The target is a bacterial type II toxin-antitoxin system toxin of the RelE/ParE family.

Target sequence: MPKADPNQRPTAAKHKARRRSYRIELKPSAERDLAGLERRDLLRVARKIDGLADDPRPAGAEKLSGEDDLWRIRAGDFRIIYTIRDDVLLVLVVRVGHRREVYRKR

Starting nanobody, numbered sequentially along the chain: EVQLVESGGGLVQPGGSLRLSCAASRFLLRLYPMYWVRQAPGKGLEWVSEIKPFGGDTKYPDSVKGRFTISRDNAKNTLYLQMNSLRPEDTAVYYCAAAYEPDLEEITESDLLYRGQGTLVTVSS

A model of the two together, with the target as the first chain:
Amino acid sequence: MPKADPNQRPTAAKHKARRRSYRIELKPSAERDLAGLERRDLLRVARKIDGLADDPRPAGAEKLSGEDDLWRIRAGDFRIIYTIRDDVLLVLVVRVGHRREVYRKR
Amino acid sequence: EVQLVESGGGLVQPGGSLRLSCAASRFLLRLYPMYWVRQAPGKGLEWVSEIKPFGGDTKYPDSVKGRFTISRDNAKNTLYLQMNSLRPEDTAVYYCAAAYEPDLEEITESDLLYRGQGTLVTVSS
């Protein structure tokens, strides 16, 4: 009597269509930004970045105005700025910044 | 899905050397504190090396200091463990792992965020 599936109405098409995974790359600027974070903040930001591989437009993601197709997500007090290339399944992280340290971004 | 795949284990005589590799996919090794941990037959997990994120400092327990070296190649997203002057007590399954602030003297499976399947190192005369 193995009954594990209470409902299975939308399974087949969703399973295939939502299995795409993006490659994540960091620009040198983003690497420098990340290297300056304390370990707790780095872990929180890193987990958020890794999640973009499965969903590059998660809840709370905001597309920024401008011609560069930039996106922003939050990780605690930090903001992650990135681009999405759907044609090659690429997320490129451009900057990571604390919301209160905008003046210090070189 | 995150994967860590260890390789390079095998049978070696005391005094010999081995180099273990750990290839990571779907996450960037350089963003995480990374570890080699080992489990000898009938024993719990024991850490044997730590490398901090990015260009990070390394750390070793006294049992392996001077003999083991952890390193990372960021371009290949690969972690390494060079093991020299191997002893029979180094016999174990070796795992590469990511963890956040584990208690190194009492590391357990629940401390590990990610872990590979392990590679067996046997040091035997």

All structures and binding outcomes described here are computed predictions, and none has been measured.

## Candidate 1: three swaps in CDR3

The binder's Tyr100 goes to Ile, Leu113 to Tyr and Tyr114 to Asn. In the starting design, which is the first reference, Tyr100 rests against target Arg40 and Leu43, Leu113 also meets Leu43, and Tyr114 grazes target Asp50.

The set is predicted to be harmless but no improvement, so the reference stays. Ile100 keeps only Leu43, Tyr113 reaches target Leu43 and Arg47, and Asn114 has no lasting partner. Binder Pro53 also leaves target Leu42. Gains and losses may roughly cancel.

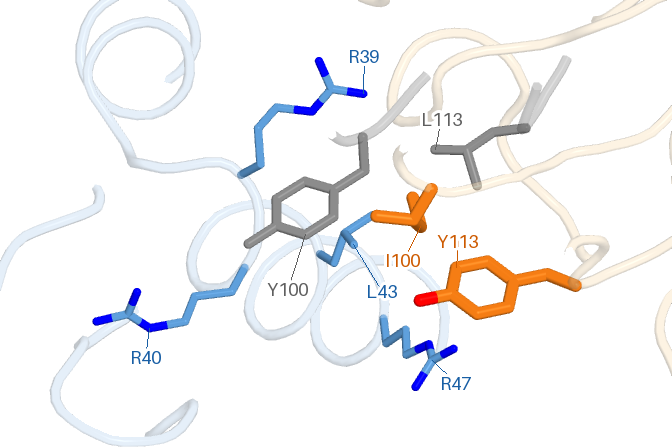
Tyr100 to Ile and Leu113 to Tyr, with old side chains in gray, new ones in orange, and target Arg39, Arg40, Leu43 and Arg47 in blue. Only one of the repeated predictions is pictured each time, with dashes for its possible hydrogen bonds; the discussion ignores those that don't recur across predictions.

## Candidate 2: a ring at position 31

The swap is Leu31 to Phe in CDR1, where the leucine sits against Ala46 on a target helix.

This candidate is expected to be a weaker binder and is set aside. It cannot be placed reliably on the target, so its contacts are unknown. Both residues are hydrophobic, which suggests that size and shape matter here.

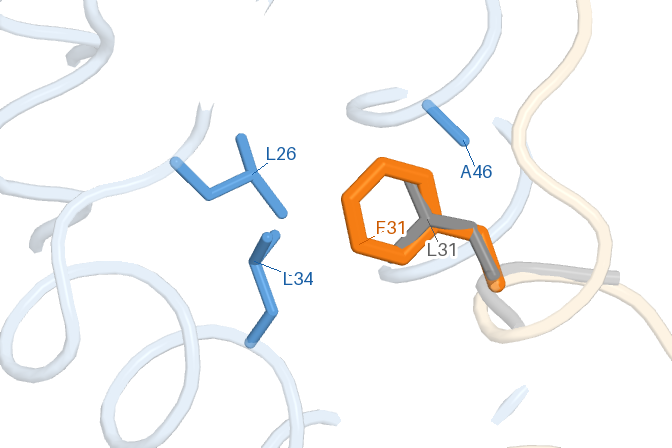
Leu31 to Phe, overlaid on the reference pose, with target Leu26, Leu34 and Ala46.

## Candidate 3: the CDR1 proline

The binder's Pro33, which has no consistent contact with the target, becomes Ser.

The swap is predicted to stabilize the complex greatly, and this candidate becomes the reference. Ser33 only brushes target Arg39, too little to explain the gain. Proline restricts the backbone and lacks an amide hydrogen, so serine may let the neighboring loop residues settle more favorably.

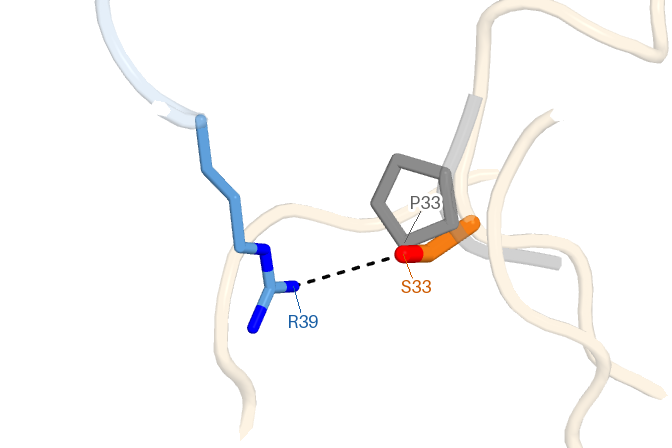
Pro33 to Ser beside target Arg39.

## Candidate 4: two phenylalanines

Phe27 to Tyr in CDR1 is paired with Phe54 to Met in CDR2. Phe27 lies against target Asp50, while Phe54 covers the target's helical residues Leu34, Ala35 and Leu42.

Together they are predicted to be very harmful, and neither is kept. No dependable pose emerges. The added hydroxyl may be hard to accommodate, or flexible methionine may cover the hydrophobic patch poorly, but the effects cannot be separated.

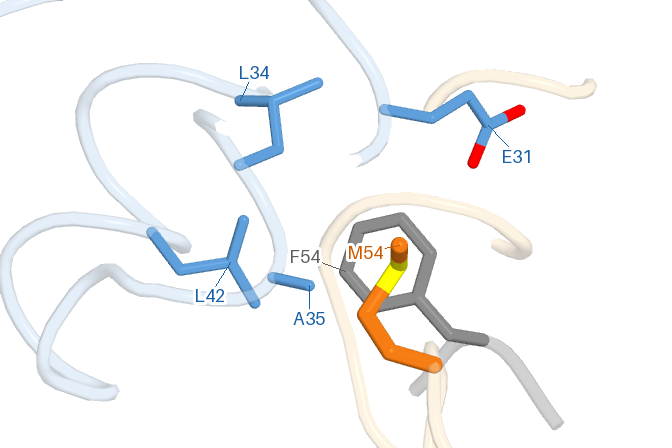
Phe54 to Met, overlaid on the reference pose, with target Glu31, Leu34, Ala35 and Leu42.

## Candidate 5: an amide at position 28

Leu28 goes to Gln in CDR1. The leucine contacts the target's strand residues Ile24 and Leu26, and its backbone forms a hydrogen bond with target Asp50.

A much weaker binder is expected, so leucine stays. Gln28 retains the backbone bond and Ile24 but loses Leu26, while binder Leu31 gains target Ile49. A polar amide is probably a poor cover for these nonpolar strand residues.

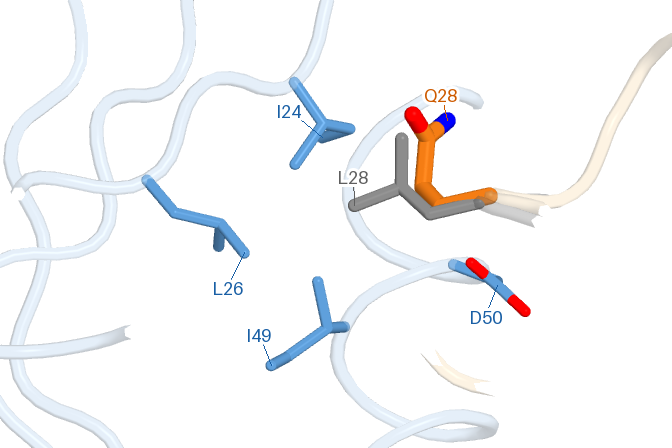
Leu28 to Gln with target Ile24, Leu26, Ile49 and Asp50.

## Candidate 6: the hydroxyl at position 32

Tyr32 to Phe removes one hydroxyl from CDR1. The tyrosine lies along target Leu43, Ala46 and Asp50, and hydrogen-bonds to the aspartate.

The change is predicted to destabilize the complex severely and is dropped. The variant's pose is uncertain. Because the ring is preserved, the likeliest cause is the loss of a well-placed hydrogen bond donor for Asp50.

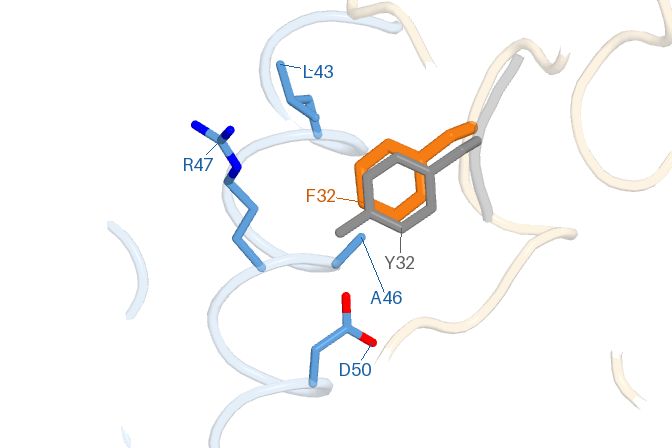
Tyr32 to Phe, overlaid on the reference pose, with target Leu43, Ala46, Arg47 and Asp50.

## Candidate 7: one swap in each loop

The binder takes Arg30 to Lys, Phe54 to Leu and Pro102 to Trp. Arg30 touches target Leu26 and forms a salt bridge with target Glu31. Phe54 covers target Leu34, Ala35 and Leu42, and Pro102 has no stable partner.

The combination is predicted to be helpful and becomes the reference. Lys30 and Leu54 preserve their predecessors' contacts, while Trp102 lies against target Arg39 and adds a backbone hydrogen bond to it. Binder Lys52 no longer sits near the like charge of Arg39, although binder Arg26 now approaches target Arg19 and binder Tyr100 leaves target Arg40. Better treatment of Arg39 is a plausible cause, but no single swap can take the credit.

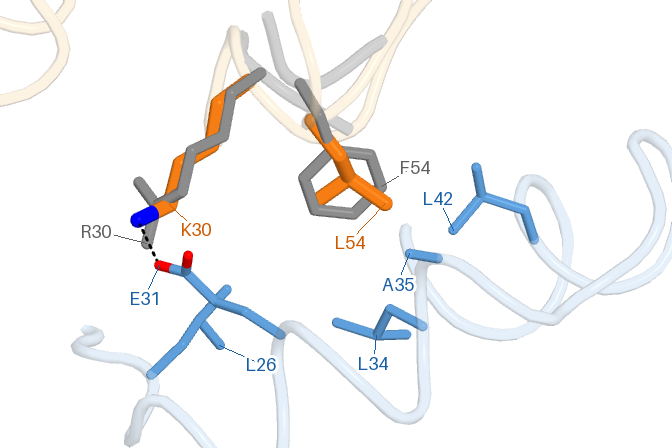
Phe54 to Leu and Arg30 to Lys with target Leu26, Glu31, Leu34, Ala35 and Leu42.

## Candidate 8: an indole and a carboxylate

The binder swaps are Tyr32 to Trp and Trp102 to Asp. Tyr32 spans target Leu43, Ala46, Arg47 and Asp50, hydrogen-bonding to the last, and Trp102 holds target Arg39.

This pair is predicted to destabilize the complex strongly, leaving the reference unchanged. No trustworthy pose is obtained. A bulky indole may be unable to reproduce the bond to Asp50, and the change beside Arg39 may add to the cost.

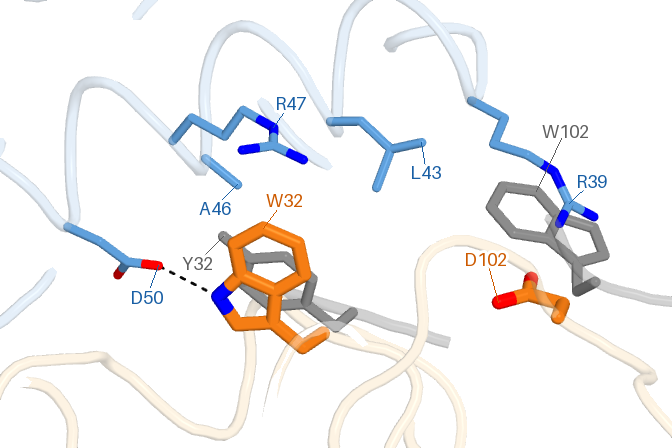
Tyr32 to Trp and Trp102 to Asp with target Arg39, Leu43, Ala46, Arg47 and Asp50.

## Candidate 9: along the target helix

Binder Leu31 goes to Phe, Tyr32 to Lys and Leu113 to Glu. On the target, Leu31 meets Ala46 and Ile49, Tyr32 lines the helix and bonds to Asp50, and Leu113 skims Leu43 and Arg47.

The candidate is expected to be a far weaker binder and is discarded. Its placement is unresolved. Phe31 is already unfavorable alone, and lysine probably replaces neither tyrosine's flat surface nor its bonding geometry.

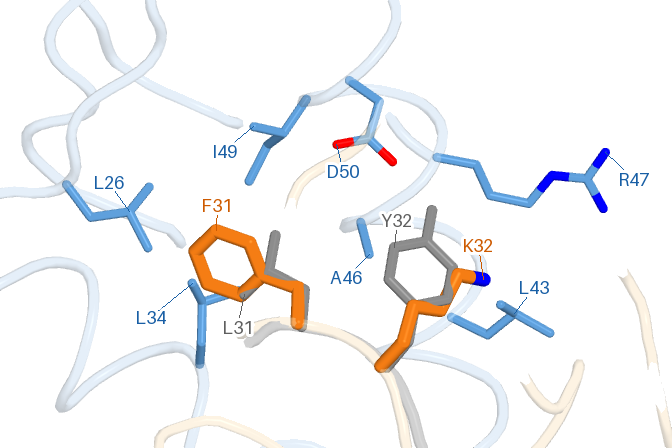
Leu31 to Phe and Tyr32 to Lys, overlaid on the reference pose, near target Leu43, Ala46, Ile49 and Asp50.

## Candidate 10: a CDR3 salt bridge

Asp103 to Gly removes a binder side chain that pairs with target Arg39.

The swap is predicted to be harmless, with no clear gain, and the reference keeps Asp103. Gly103 makes no persistent contact. The salt bridge seems to contribute little, perhaps because water competes well for both charges.

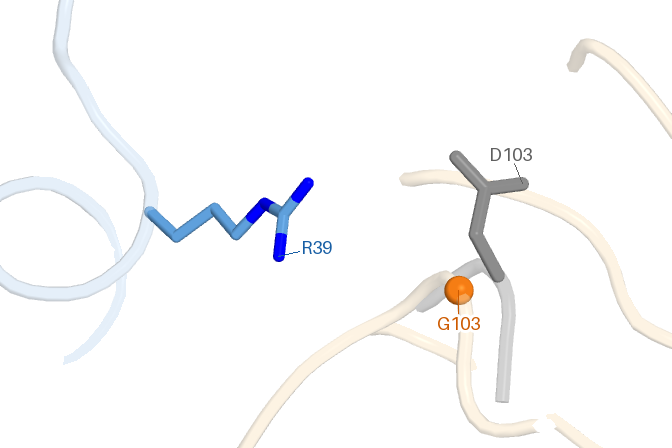
Asp103 to Gly beside target Arg39.

## Candidate 11: moving a charge in CDR1

Leu28 to Arg comes with Lys30 to His. Leu28 contacts target Ile24 and bonds through its backbone to target Asp50. Lys30 touches target Leu26 and pairs with target Glu31.

These swaps are predicted to be very harmful and are not carried forward. Without a reliable pose, the reasons are conjecture: arginine brings charge to a nonpolar site, and histidine, short and mostly neutral, is unlikely to maintain the salt bridge.

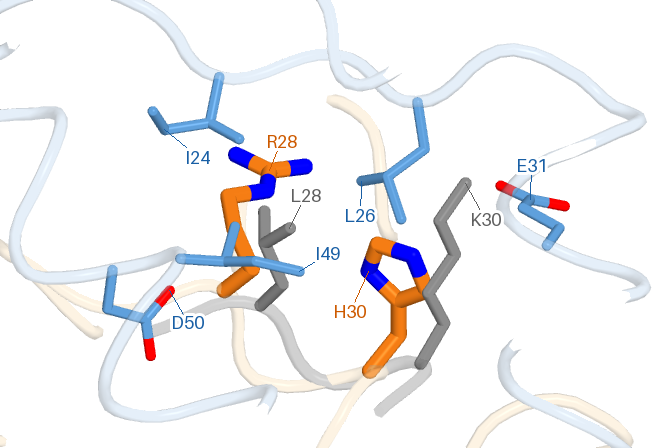
Leu28 to Arg and Lys30 to His near target Ile24, Leu26, Glu31 and Asp50.

## Candidate 12: two leucines and a tyrosine

The binder's Leu31 goes to Met, Tyr100 to Arg and Leu113 to Phe. Leu31 rests on target Ala46 and Ile49. The other two lightly touch target Leu43, and Leu113 also grazes target Arg47.

A weaker binder is expected, and the reference holds. Met31 keeps both partners and adds target Leu26 and Leu34. Phe113 settles against Leu43, Arg100 only skims it, and binder Tyr32 loses Arg47. The added packing does not explain the outcome; methionine's flexibility or another positive charge near an arginine-rich helix may be responsible.

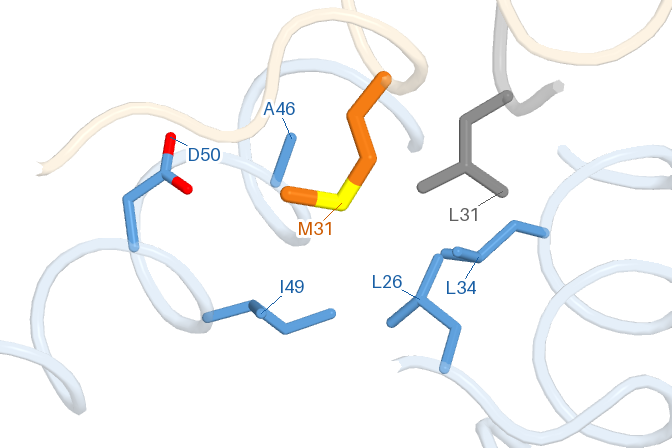
Leu31 to Met near target Leu26, Leu34, Ala46 and Ile49.

## Candidate 13: two lysines and a tryptophan

Here the binder takes Lys30 to Gln, Lys52 to Ser and Trp102 to Asp. Lys30 engages target Leu26 and Glu31, Lys52 has no regular contact, and Trp102 holds target Arg39.

The set is predicted to destabilize the complex and is not adopted. Gln30 merely brushes the lysine's partners, and Ser52 remains unengaged. Asp102 lies against Arg39 and forms a salt bridge, but the backbone bond disappears, as does binder Glu101's bridge to that arginine. Among other shifts, binder Pro53 gains Arg39 and binder Tyr32 loses target Arg47. The new ion pair probably just replaces an old one, leaving the lost bridge to Glu31 uncompensated.

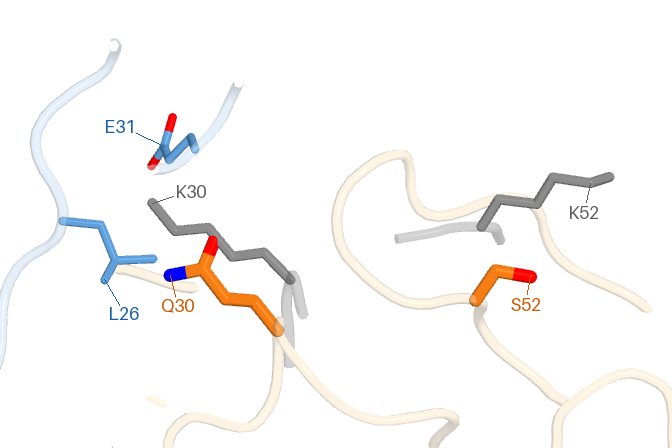
Lys30 to Gln and Lys52 to Ser with target Leu26 and Glu31.

## Candidate 14: two CDR1 aromatics

Phe27 goes to Leu and Tyr32 to His. Both original residues lie against target Asp50, and Tyr32 also hydrogen-bonds to it and covers target Leu43, Ala46 and Arg47.

This candidate is expected to be a stronger binder and becomes the reference. Leu27 only grazes Asp50, while His32 keeps both contact and hydrogen bond with it and gives up the other helix contacts. Binder Arg26 is no longer close to target Arg19. Compared with Phe32, this suggests that the hydrogen bond matters more than broad ring packing, though either swap could supply the gain.

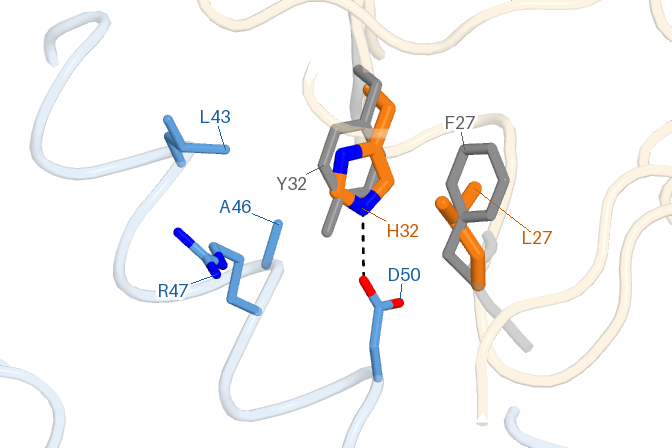
Tyr32 to His and Phe27 to Leu with target Leu43, Ala46, Arg47 and Asp50.

## Candidate 15: two smaller side chains

The binder swaps are Leu31 to Val and Trp102 to Asp. Leu31 contacts target Ala46 and Ile49, and Trp102 has its packing and backbone bond with target Arg39.

The pair is predicted to be harmful, so both are left behind. Val31 reaches only Ala46. Asp102 stays against Arg39 and trades the backbone bond for a salt bridge, while binder Asp103 loses its own bridge and binder Pro53 moves against the arginine. Valine seems too short, and the acidic residues appear to compete for one partner.

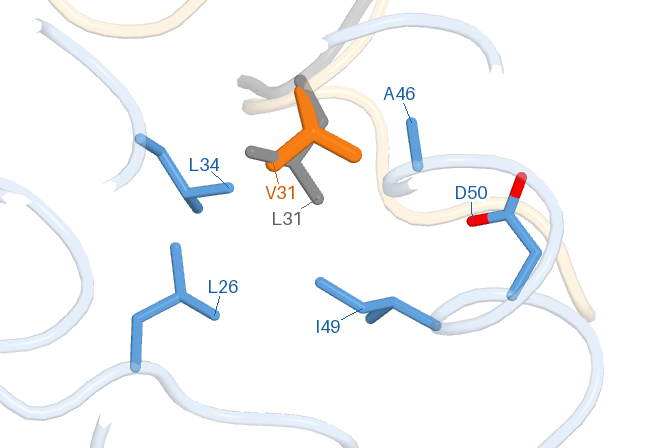
Leu31 to Val near target Leu26, Leu34, Ala46 and Ile49.

## Candidate 16: a ring, an amide and an acid

Binder Leu27 returns to Phe, alongside Lys30 to Gln and Trp102 to Asp. In the reference, these residues respectively skim Asp50, pair with Glu31 and hold Arg39 on the target.

The swaps are predicted to destabilize the complex, and the reference stands. Phe27 presses on Asp50, and Gln30 meets target Leu26 but has no salt bridge. Asp102 again takes over Arg39 from binder Asp103, without tryptophan's packing or backbone bond. Binder Arg26 and Pro53 gain contacts with target Ser21 and Arg39, apparently too little to offset the losses.

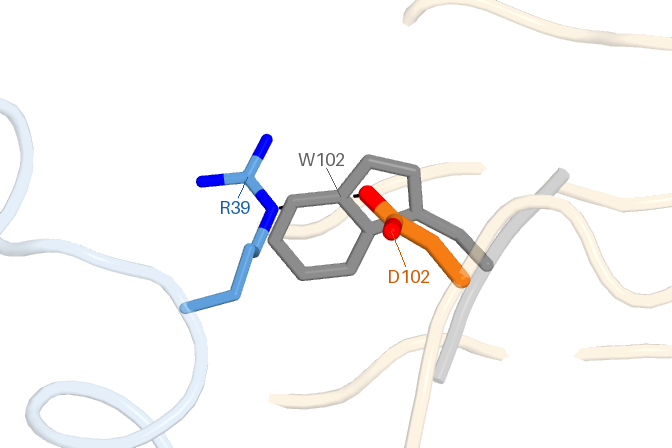
Trp102 to Asp beside target Arg39.

## Candidate 17: three ion pairs

The binder's Arg26 goes to Thr, Lys30 to Asn and Asp103 to Glu. The originals form salt bridges with target Asp54, Glu31 and Arg39, respectively.

A much weaker binder is expected, and none of the swaps is kept. All three bridges vanish. Thr26 faintly touches target Ser21, Tyr22, Ile24 and Ala53, while Asn30 and Glu103 only graze the former partners. Binder Leu28 also loses its backbone bond to target Asp50. Since the bridge at position 103 appears dispensable in candidate 10, the CDR1 swaps are the likelier causes.

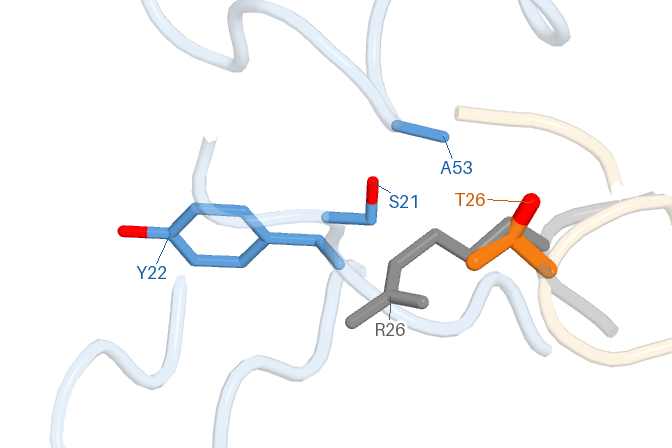
Arg26 to Thr, with the old binder overlaid on the new pose, near target Ser21, Tyr22 and Ala53.

## Candidate 18: two rings and a glutamate

The binder takes Leu28 to Phe, Leu31 to Tyr and Trp102 to Glu. On the target, Leu28 contacts Leu26 and bonds through its backbone to Asp50, Leu31 meets Ala46 and Ile49, and Trp102 holds Arg39.

The combination is predicted to be very harmful and is rejected. Phe28 covers target Ile24 and Leu26 and Glu102 rests on Arg39, but both backbone bonds are gone. Tyr31 shifts to target Leu26, Leu34 and Leu42. Despite some new contacts elsewhere, binder Arg26 loses target Asp54 and binder Leu54 loses Leu34. The larger rings may push CDR1 out of position.

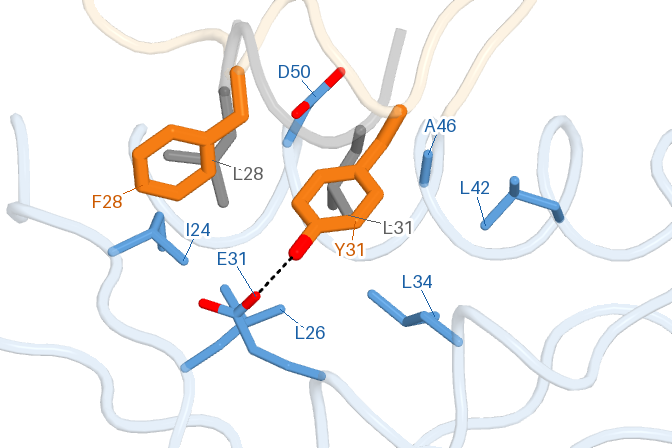
Leu31 to Tyr and Leu28 to Phe near target Ile24, Leu26, Leu34, Leu42, Ala46 and Asp50.

## What the target wants from a binder

Candidate 14 is the best design overall, expected to be a far stronger binder than the start, with a confidently modelled interface. It carries Phe27 to Leu, Arg30 to Lys, Tyr32 to His, Pro33 to Ser, Phe54 to Leu and Pro102 to Trp.

Final sequence: EVQLVESGGGLVQPGGSLRLSCAASRLLLKLHSMYWVRQAPGKGLEWVSEIKPLGGDTKYPDSVKGRFTISRDNAKNTLYLQMNSLRPEDTAVYYCAAAYEWDLEEITESDLLYRGQGTLVTVSS

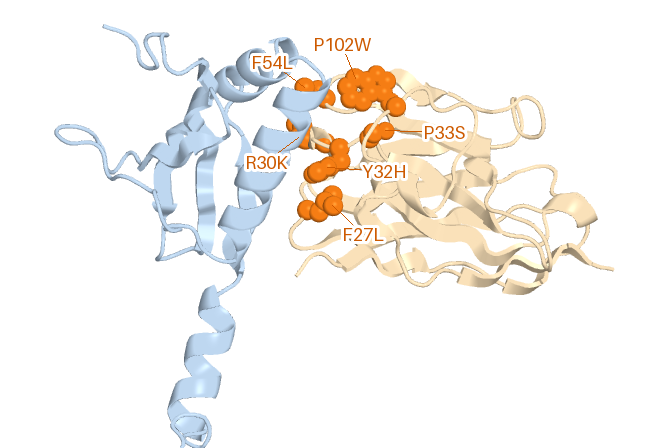
The final complex, with the target in pale blue, the binder in pale orange, and side chains that differ from the start as orange spheres.

The predictions favor an interface carried mainly by CDR1. Leucines at binder positions 28 and 31 suit the nonpolar surface of target Leu26, Ala46 and Ile49, and Leu54 in CDR2 extends that cover to target Leu34, Ala35 and Leu42. Binder position 32 appears to need a well-placed donor for target Asp50, such as His or Tyr, and Ser is strongly preferred to Pro at position 33.

Around this core, the favored design pairs binder Arg26 and Lys30 with target Asp54 and Glu31, and sets binder Trp102 against target Arg39. Support for these choices, as for Leu54, comes only from combined swaps. Binder positions 100, 103, 113 and 114 tolerate at least some change.

The predictions argue against polar side chains at binder position 28, aromatic rings at 31, removing the donor at 32, neutral residues at 30, and an acid in place of Trp102. An added contact or salt bridge is of doubtful value when it displaces one already there.